# Nanobody substitutions against acyl carrier protein

The target is a bacterial acyl carrier protein.

Target sequence: MEEKVIKLVSDATKIDIAKINAGTSFVDDLNLDSLDIVELMMKMEDEFGVEIPEEDAEGLKSVADVVTYLEKKQ

Starting nanobody, numbered sequentially along the chain: EVQLVESGGGLVQPGGSLTLSCAASGSIFGFDTMAWYRQAPGKKRELVAGINIGGTTLYMDSVKGRFTISRDNAKNSVYLQMNSLRAEDTAVYYCAAINIEGDRRTPFYWGQGTLVTVSS

This is the structural model for those sequences.
């Protein structure tokens, strides 16, 4: 799960996968803006076949937050 | 306080066009992203298109080439030009404003929705 999330974040943001780990913050570490985060959540939904309501997406600040969320959905 | 008011929905034939407008009141100049979402009956709300303050756009795959999002920061407005409409585009369309503030996450702000029906 974690490895897939990290790869997807790397692909979506074009940031080197070696710079991304479970503790990586989308805003603080990767400097993503709100559109980048919306795109990332959309790609997560598509890749993992889940629904991420925008209310839930507000709490997903890091790779670890996303992994935890997706594990609950599966 | 931010208020979003959508307009421009209606009944249209397949292959037709509509322009949706969203007017915002309050202090939205600090918002990073304005977006359009849609929700068909019995389905989840899904992103249609987004545009950040710098003019960068995002579209879901099914609308690419048919829909165009734009914003006018001077008028606090965002627009969705919908061309080549299909029956599957039938939904209530919601304007949204998304921001990242000092605590990193702020709520999405939503309008009331405007109905688009694509039917022959």
């Amino acid at each position: 799960m974690e490895e897939k999330v990290i790869k997807l974040v790397s692909d979506a943001t074009k940031i080197d996968i070696a710079k991304i780990n479970a503790g990586t913050s989308f805003v603080d570490d990767l400097n993503l803006d709100s559109l980048d985060i919306v795109e990332l959540m959309m790609k997560m939904e598509d890749e993992f076949g889940v629904e991420i309501p925008e209310e839930d997406a507000e709490g997903l600040k890091s790779v670890a937050d996303v992994v935890t969320y997706l594990e609950k959905k599966q | 306080e931010v208020q979003l008011v959508e307009s421009g929905g209606g009944l249209v034939q397949p292959g037709g066009s509509l322009t949706l407008s969203c007017a915002a009141s309050g202090s939205i100049f600090g918002f990073d992203t304005m977006a359009w979402y849609r929700q068909a009956p019995g389905k989840k709300r899904e992103l249609v298109a987004g545009i950040n303050i710098g003019g960068t756009t995002l579209y879901m795959d099914s609308v690419k080439g048919r829909f165009t999002i734009s914003r006018d920061n001077a008028k606090n407005s965002v627009y969705l030009q919908m061309n080549s409409l299909r029956a599957e585009d039938t939904a209530v369309y919601y304007c949204a404003a998304i921001n990242i503030e000092g605590d990193r996450r702020t709520p999405f702000y939503w309008g009331q929705g405007t109905l688009v029906t694509v039917s022959s």

All structures and binding effects here are computed rather than measured.

## Trial 1

Q: Suppose the binder carries Thr33 to Pro and Ile100 to Val. Thr33 hydrogen-bonds to target Ser34 and Leu35, while Ile100 rests against target Val27, Asp33 and Ser34. Would it bind more poorly?

A: Yes, predicted binding is poorer, so the starting design remains the current lead. No reliable pose emerges, but proline lacks threonine's hydroxyl and backbone NH, which may cost hydrogen bonds.

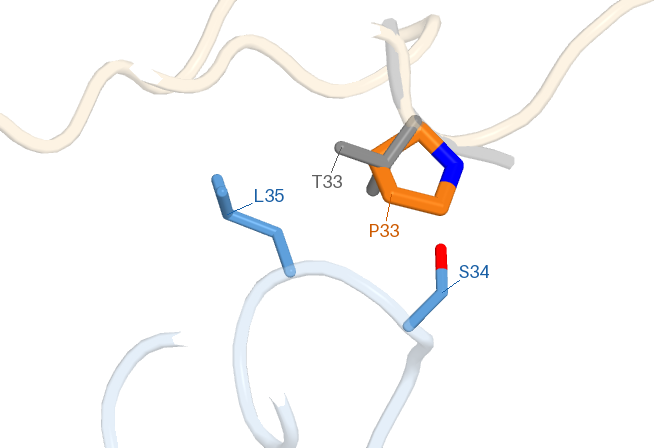
Thr33 to Pro, overlaid on the earlier pose, with the old side chain gray, the new one orange, and target Ser34 and Leu35 blue. Here and below, any dashes link polar atoms that lie close in one sampled model; only those that persist from model to model count as bonds in the text.

## Trial 2

Q: Binder Leu58 lies against target Leu35 and Glu39, and binder Ile100 against Val27, Asp33 and Ser34. Do Leu58 to Tyr and Ile100 to His impair binding?

A: Yes, modelled binding is greatly impaired. The new contacts are uncertain, though polar rings may fit badly where aliphatic side chains sit.

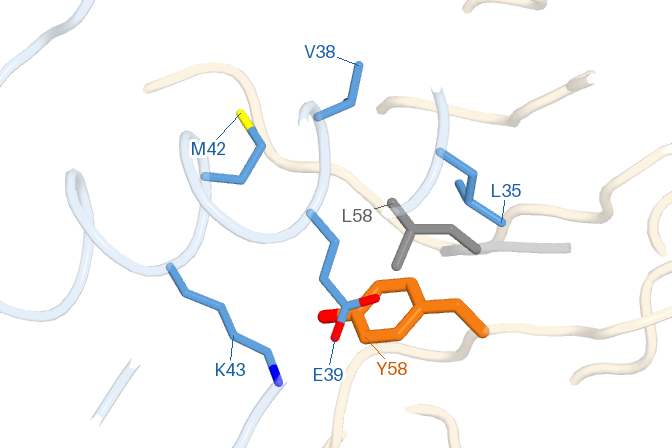
Leu58 to Tyr near target Leu35, Glu39 and Met42.

## Trial 3

Q: Binder Thr33 hydrogen-bonds to target Ser34 and Leu35, and binder Gly50 grazes that leucine. Do Thr33 to Lys and Gly50 to Tyr sacrifice binding strength?

A: Yes, much predicted strength is lost. The complex cannot be placed confidently, but either larger side chain could crowd target Leu35.

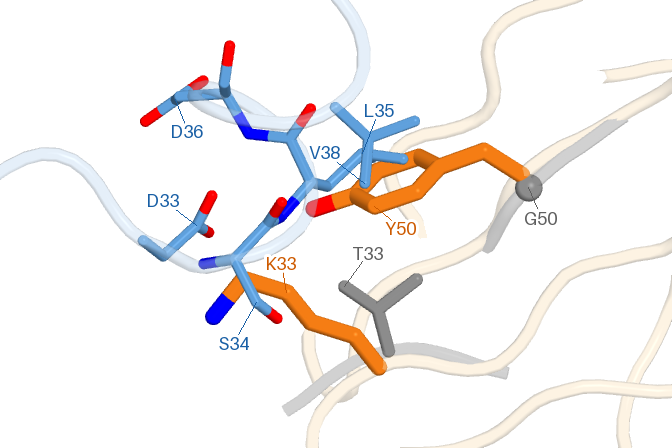
Thr33 to Lys and Gly50 to Tyr, overlaid on the earlier pose near target Ser34 and Leu35.

## Trial 4

Q: Suppose the binder takes Asn52 to Arg and Arg104 to Lys. Asn52 hydrogen-bonds to target Asp33, and Arg104 forms a salt bridge with target Asp28. Would binding be poorer?

A: Yes, it is predicted to be far poorer, with no dependable pose. Lysine keeps the positive charge, so arginine's bulk at 52 is a plausible but unproven cause.

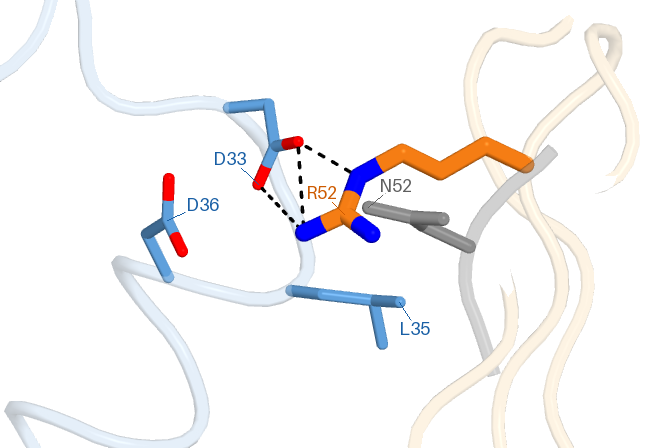
Asn52 to Arg near target Asp33, Leu35 and Asp36.

## Trial 5

Q: Binder Gly50 brushes target Leu35, while binder Leu58 meets Leu35 and Glu39. Do Gly50 to Gln and Leu58 to Val impair binding?

A: Yes, computed binding suffers severely. The geometry is unresolved, but glutamine may crowd target Leu35, or the shorter valine may fail to reach it.

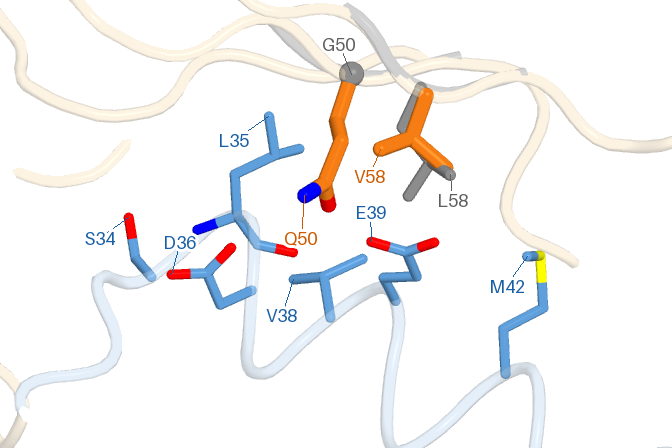
Gly50 to Gln and Leu58 to Val, overlaid on the earlier pose near target Leu35 and Glu39.

## Trial 6

Q: Binder Thr33 hydrogen-bonds to target Ser34 and Leu35, whereas binder Ile51 hardly reaches Leu35. Do Thr33 to Phe and Ile51 to Met sacrifice strength?

A: Yes, predicted strength falls sharply. No trustworthy pose results, though a phenyl ring probably suits this small polar site poorly.

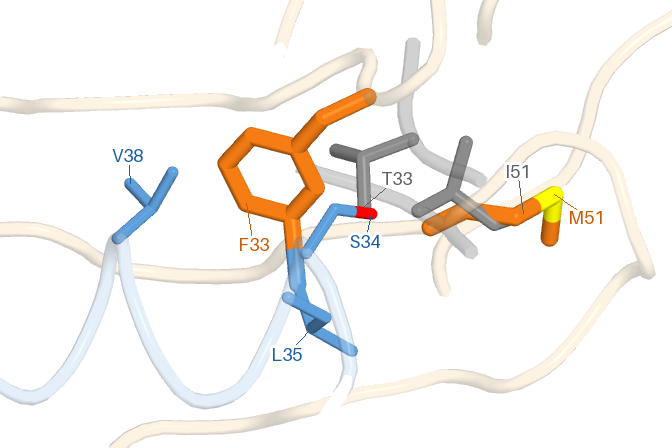
Thr33 to Phe and Ile51 to Met near target Ser34, Leu35 and Val38.

## Trial 7

Q: Suppose the binder has Thr33 to Asn and Leu58 to His, replacing partners of target Ser34, Leu35 and Glu39. Would it become a poorer binder?

A: Yes, a far poorer one in the prediction, with its placement unclear. Asparagine may miss threonine's hydrogen-bond geometry, and histidine may cover target Leu35 less well.

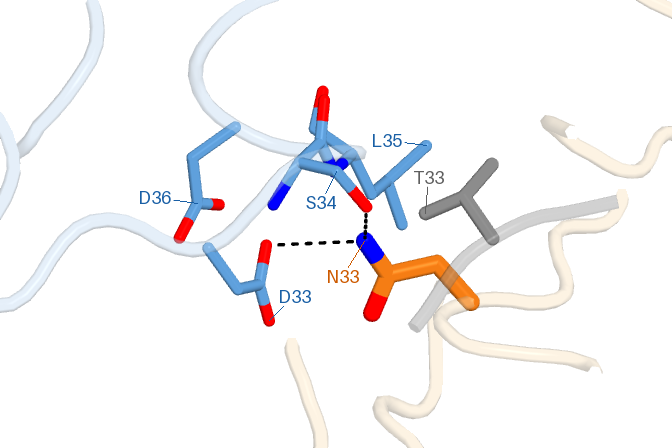
Thr33 to Asn near target Ser34, Leu35 and Asp36.

## Trial 8

Q: Binder Thr33 contacts target Ser34 and Leu35, and binder Phe108 lies against target Glu54 and Glu58. Do Thr33 to Asn and Phe108 to His impair binding?

A: Yes, expected binding is much weaker, and the contacts cannot be assigned. Asn33 is again a suspect, although losing phenylalanine's nonpolar surface could also matter.

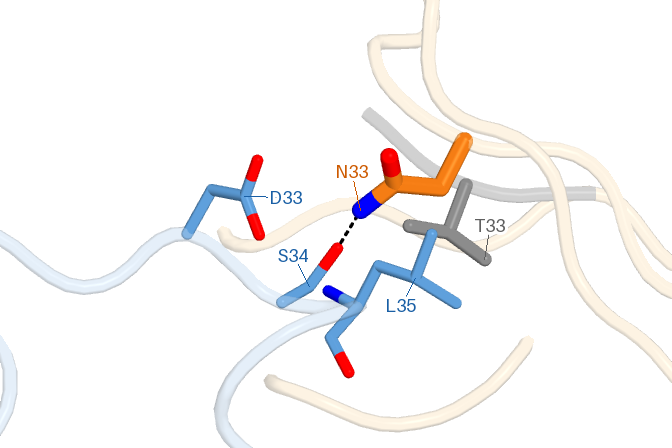
Thr33 to Asn near target Asp33, Ser34 and Leu35.

## Trial 9

Q: Binder Asp32 skims target Asp33 and Ser34, while binder Thr33 hydrogen-bonds to that serine. Do Asp32 to Tyr and Thr33 to Val sacrifice strength?

A: Yes, modelled strength drops steeply, leaving no convincing pose. Valine has threonine's shape without its hydroxyl, suggesting that group matters, though tyrosine may contribute.

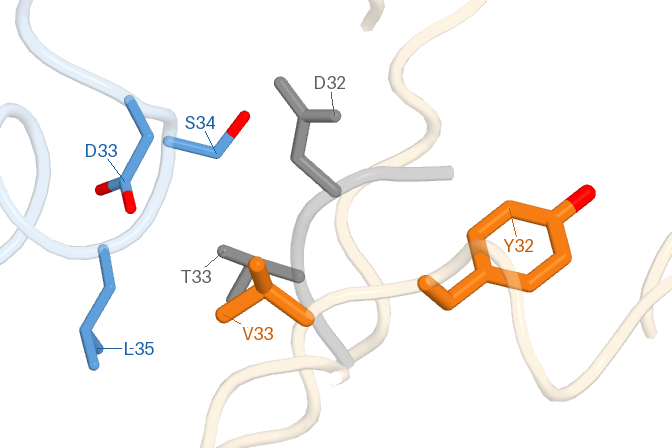
Asp32 to Tyr and Thr33 to Val near target Asp33, Ser34 and Leu35.

## Trial 10

Q: Suppose the binder carries Gly30 to Ile and Thr106 to Ile. Gly30 has no lasting target contact, and Thr106 only grazes target Glu58. Would binding be poorer?

A: No, it is predicted to be far better, and this design becomes the current lead. Ile106 nestles against target Ser34, Ile37 and Glu58, with a hydrogen bond between its backbone and that of Glu58. Binder Asp32 gains hydrogen bonds to target Ser34, despite nearing the like-charged Asp33, while some packing elsewhere is lost. Covering hydrophobic Ile37 plausibly helps, but Ile30, still without steady contact, could act indirectly.

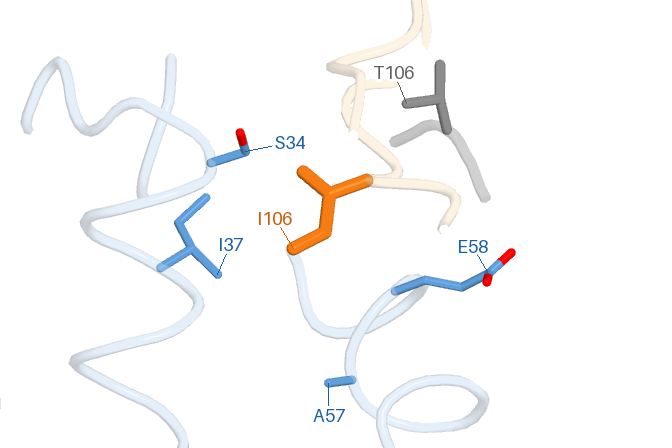
Thr106 to Ile near target Ser34, Ile37 and Glu58.

## Trial 11

Q: Binder Asp32 now hydrogen-bonds to target Ser34, and binder Arg104 pairs with target Asp28 while touching Val27 and Lys61. Do Asp32 to Gly and Arg104 to Gln impair binding?

A: Yes, predicted binding falls below the current lead's. Gly32 scarcely reaches Ser34, and Gln104 hydrogen-bonds to target Ser25 and Asp28. These new bonds apparently cannot replace the lost salt bridge and Ser34 bonds.

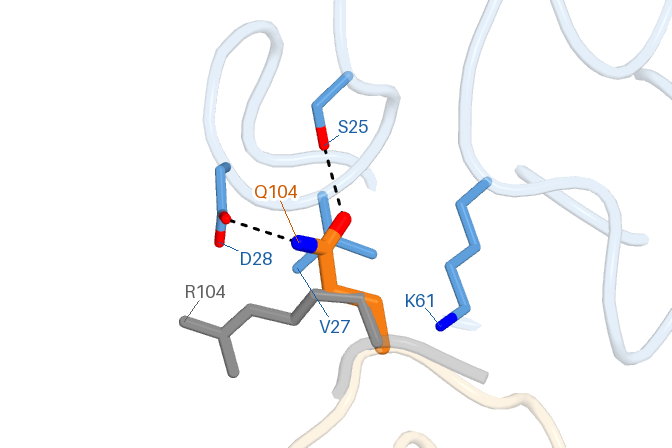
Arg104 to Gln near target Ser25, Asp28 and Lys61.

## Trial 12

Q: Binder Asn99 has no stable target contact, while binder Arg105 forms a salt bridge with target Glu58. Do Asn99 to Gly and Arg105 to Tyr sacrifice strength?

A: Yes, computed strength declines. Tyr105 meets target Val27 instead, Gly99 stays unengaged, and binder Ile106 loses its backbone bond. A looser hold on Glu58, or a floppier loop, may be responsible.

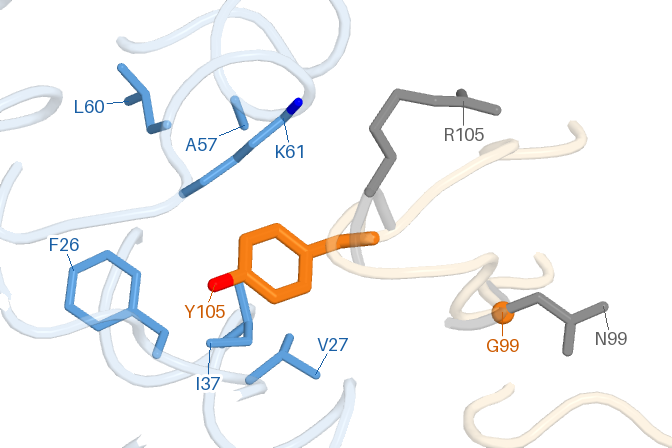
Asn99 to Gly and Arg105 to Tyr near target Val27 and Ile37, with the old binder overlaid on the new pose.

## Trial 13

Q: Suppose the binder takes Thr56 to Tyr and Phe108 to Arg. Thr56 brushes target Leu35, and Phe108 covers target Val38, Glu54 and Glu58. Would binding be poorer?

A: Yes, far poorer by prediction, with no reliable pose. Despite the nearby acids, position 108 may need a ring more than a positive charge, though Tyr56 could also interfere.

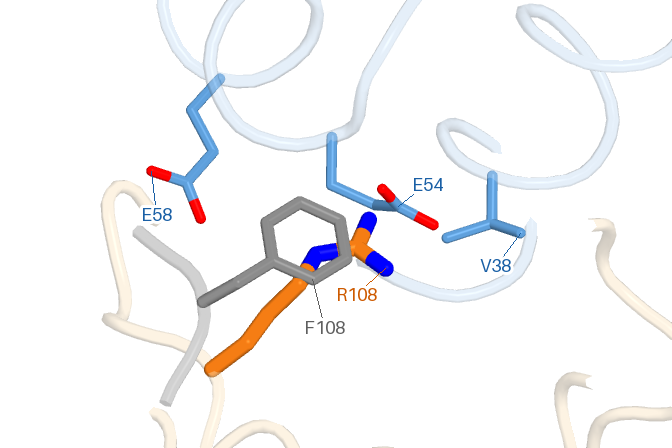
Phe108 to Arg near target Val38, Glu54 and Glu58.

## Trial 14

Q: Binder Asn52 contacts target Asp33 and Leu35, and binder Arg105 pairs with target Glu58. Do Asn52 to Arg and Arg105 to Lys impair binding?

A: Yes, modelled binding is badly impaired and the pose is uncertain. As in trial 4, Arg52 accompanies a charge-preserving substitution, strengthening the suspicion that it is too large here.

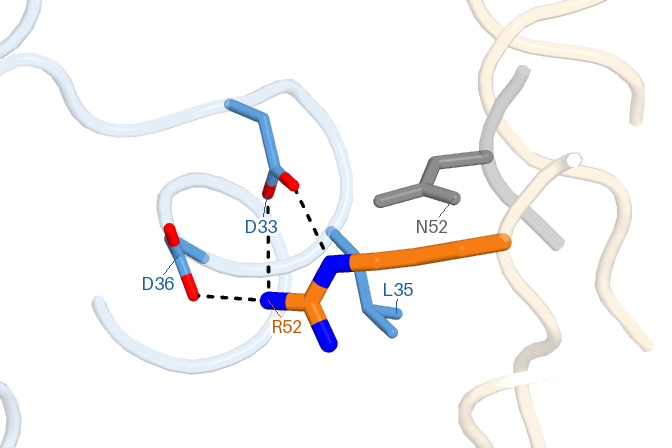
Asn52 to Arg near target Asp33, Leu35 and Asp36.

## Trial 15

Q: Binder Arg104 touches target Val27, Asp28 and Lys61, while binder Ile106 meets target Ser34, Ile37 and Glu58. Do Arg104 to Lys and Ile106 to Trp sacrifice strength?

A: Yes, predicted strength is reduced. Lys104 keeps the Asp28 salt bridge but leaves Lys61. Trp106 contacts target Ile37, Ala57 and Glu58, losing Ser34 and the backbone bond, perhaps because its bulk shifts the loop.

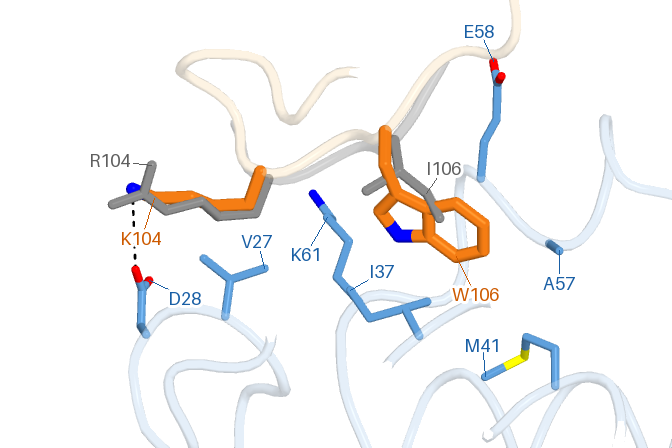
Arg104 to Lys and Ile106 to Trp near target Asp28, Ile37 and Glu58.

## Trial 16

Q: Suppose the binder has Arg104 to Lys and Phe108 to Leu. Arg104 pairs with target Asp28, and Phe108 rests on target Val38, Glu54 and Glu58. Would binding be poorer?

A: Yes, it is expected to be far poorer. Leu108 makes no sustained contact, Lys104 merely grazes target Glu58, and binder Asp32 loses its hydrogen bonds, although binder Asp103 now pairs with target Lys61. Since Lys104 keeps its bridge in trial 15, losing the ring may be what unseats the loop.

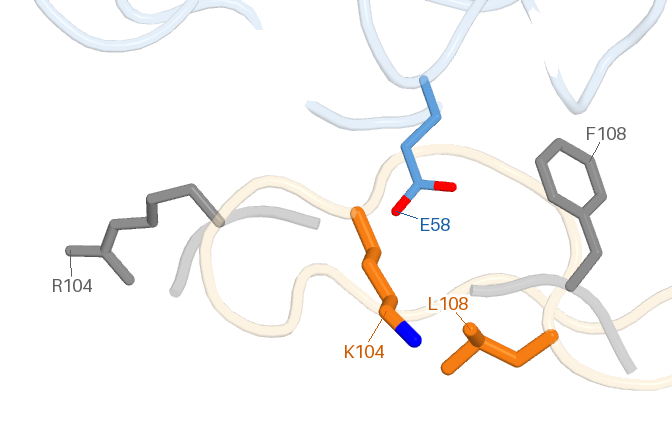
Arg104 to Lys and Phe108 to Leu near target Glu58, with the old binder overlaid on the new pose.

## Trial 17

Q: Binder Gly102 has no persistent target contact, and binder Pro107 just reaches target Glu58. Do Gly102 to Arg and Pro107 to Val impair binding?

A: No, predicted binding improves, and both substitutions are kept. Arg102 remains unengaged and Val107 still only skims Glu58. Binder Arg105 gains packing against target Glu58 and Lys61, while binder Ile106 loses its backbone bond. These contacts do not clearly explain the gain.

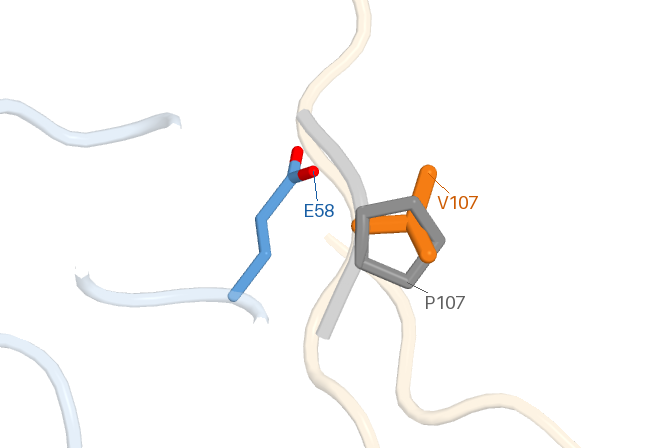
Pro107 to Val near target Glu58.

## What the predictions favor

The best design combines Gly30 to Ile, Gly102 to Arg, Thr106 to Ile and Pro107 to Val. It is predicted to bind far better than the start, with moderate confidence in its interface.

Final sequence: EVQLVESGGGLVQPGGSLTLSCAASGSIFIFDTMAWYRQAPGKKRELVAGINIGGTTLYMDSVKGRFTISRDNAKNSVYLQMNSLRAEDTAVYYCAAINIERDRRIVFYWGQGTLVTVSS

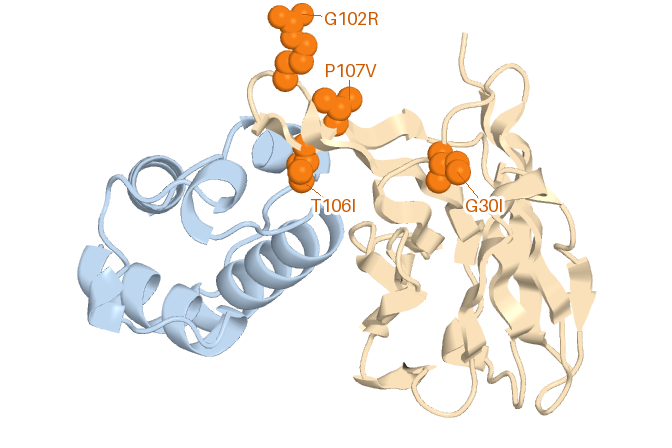
The final complex, with the target pale blue, the binder pale orange and the substituted side chains as orange spheres.

Around target Asp33, Ser34 and Leu35, the predictions favor compact hydrogen-bonding residues, namely binder Asp32, Thr33 and Asn52, flanked by aliphatic Leu58 and Ile100. They also favor a branched hydrophobic residue at binder position 106 against target Ile37, and phenylalanine at 108 against target Val38, Glu54 and Glu58. Positive side chains complete the modelled interface: binder Arg104 pairs with target Asp28, and the untested framework residues Lys44 and Arg45 pair with target glutamates.

Because every substitution comes paired with another, individual preferences remain inferences. With that caution, the predictions argue against replacing binder Thr33, Leu58 or Phe108, enlarging positions 50 and 52, placing tryptophan at 106, or adding positive charge merely because a target acid is near.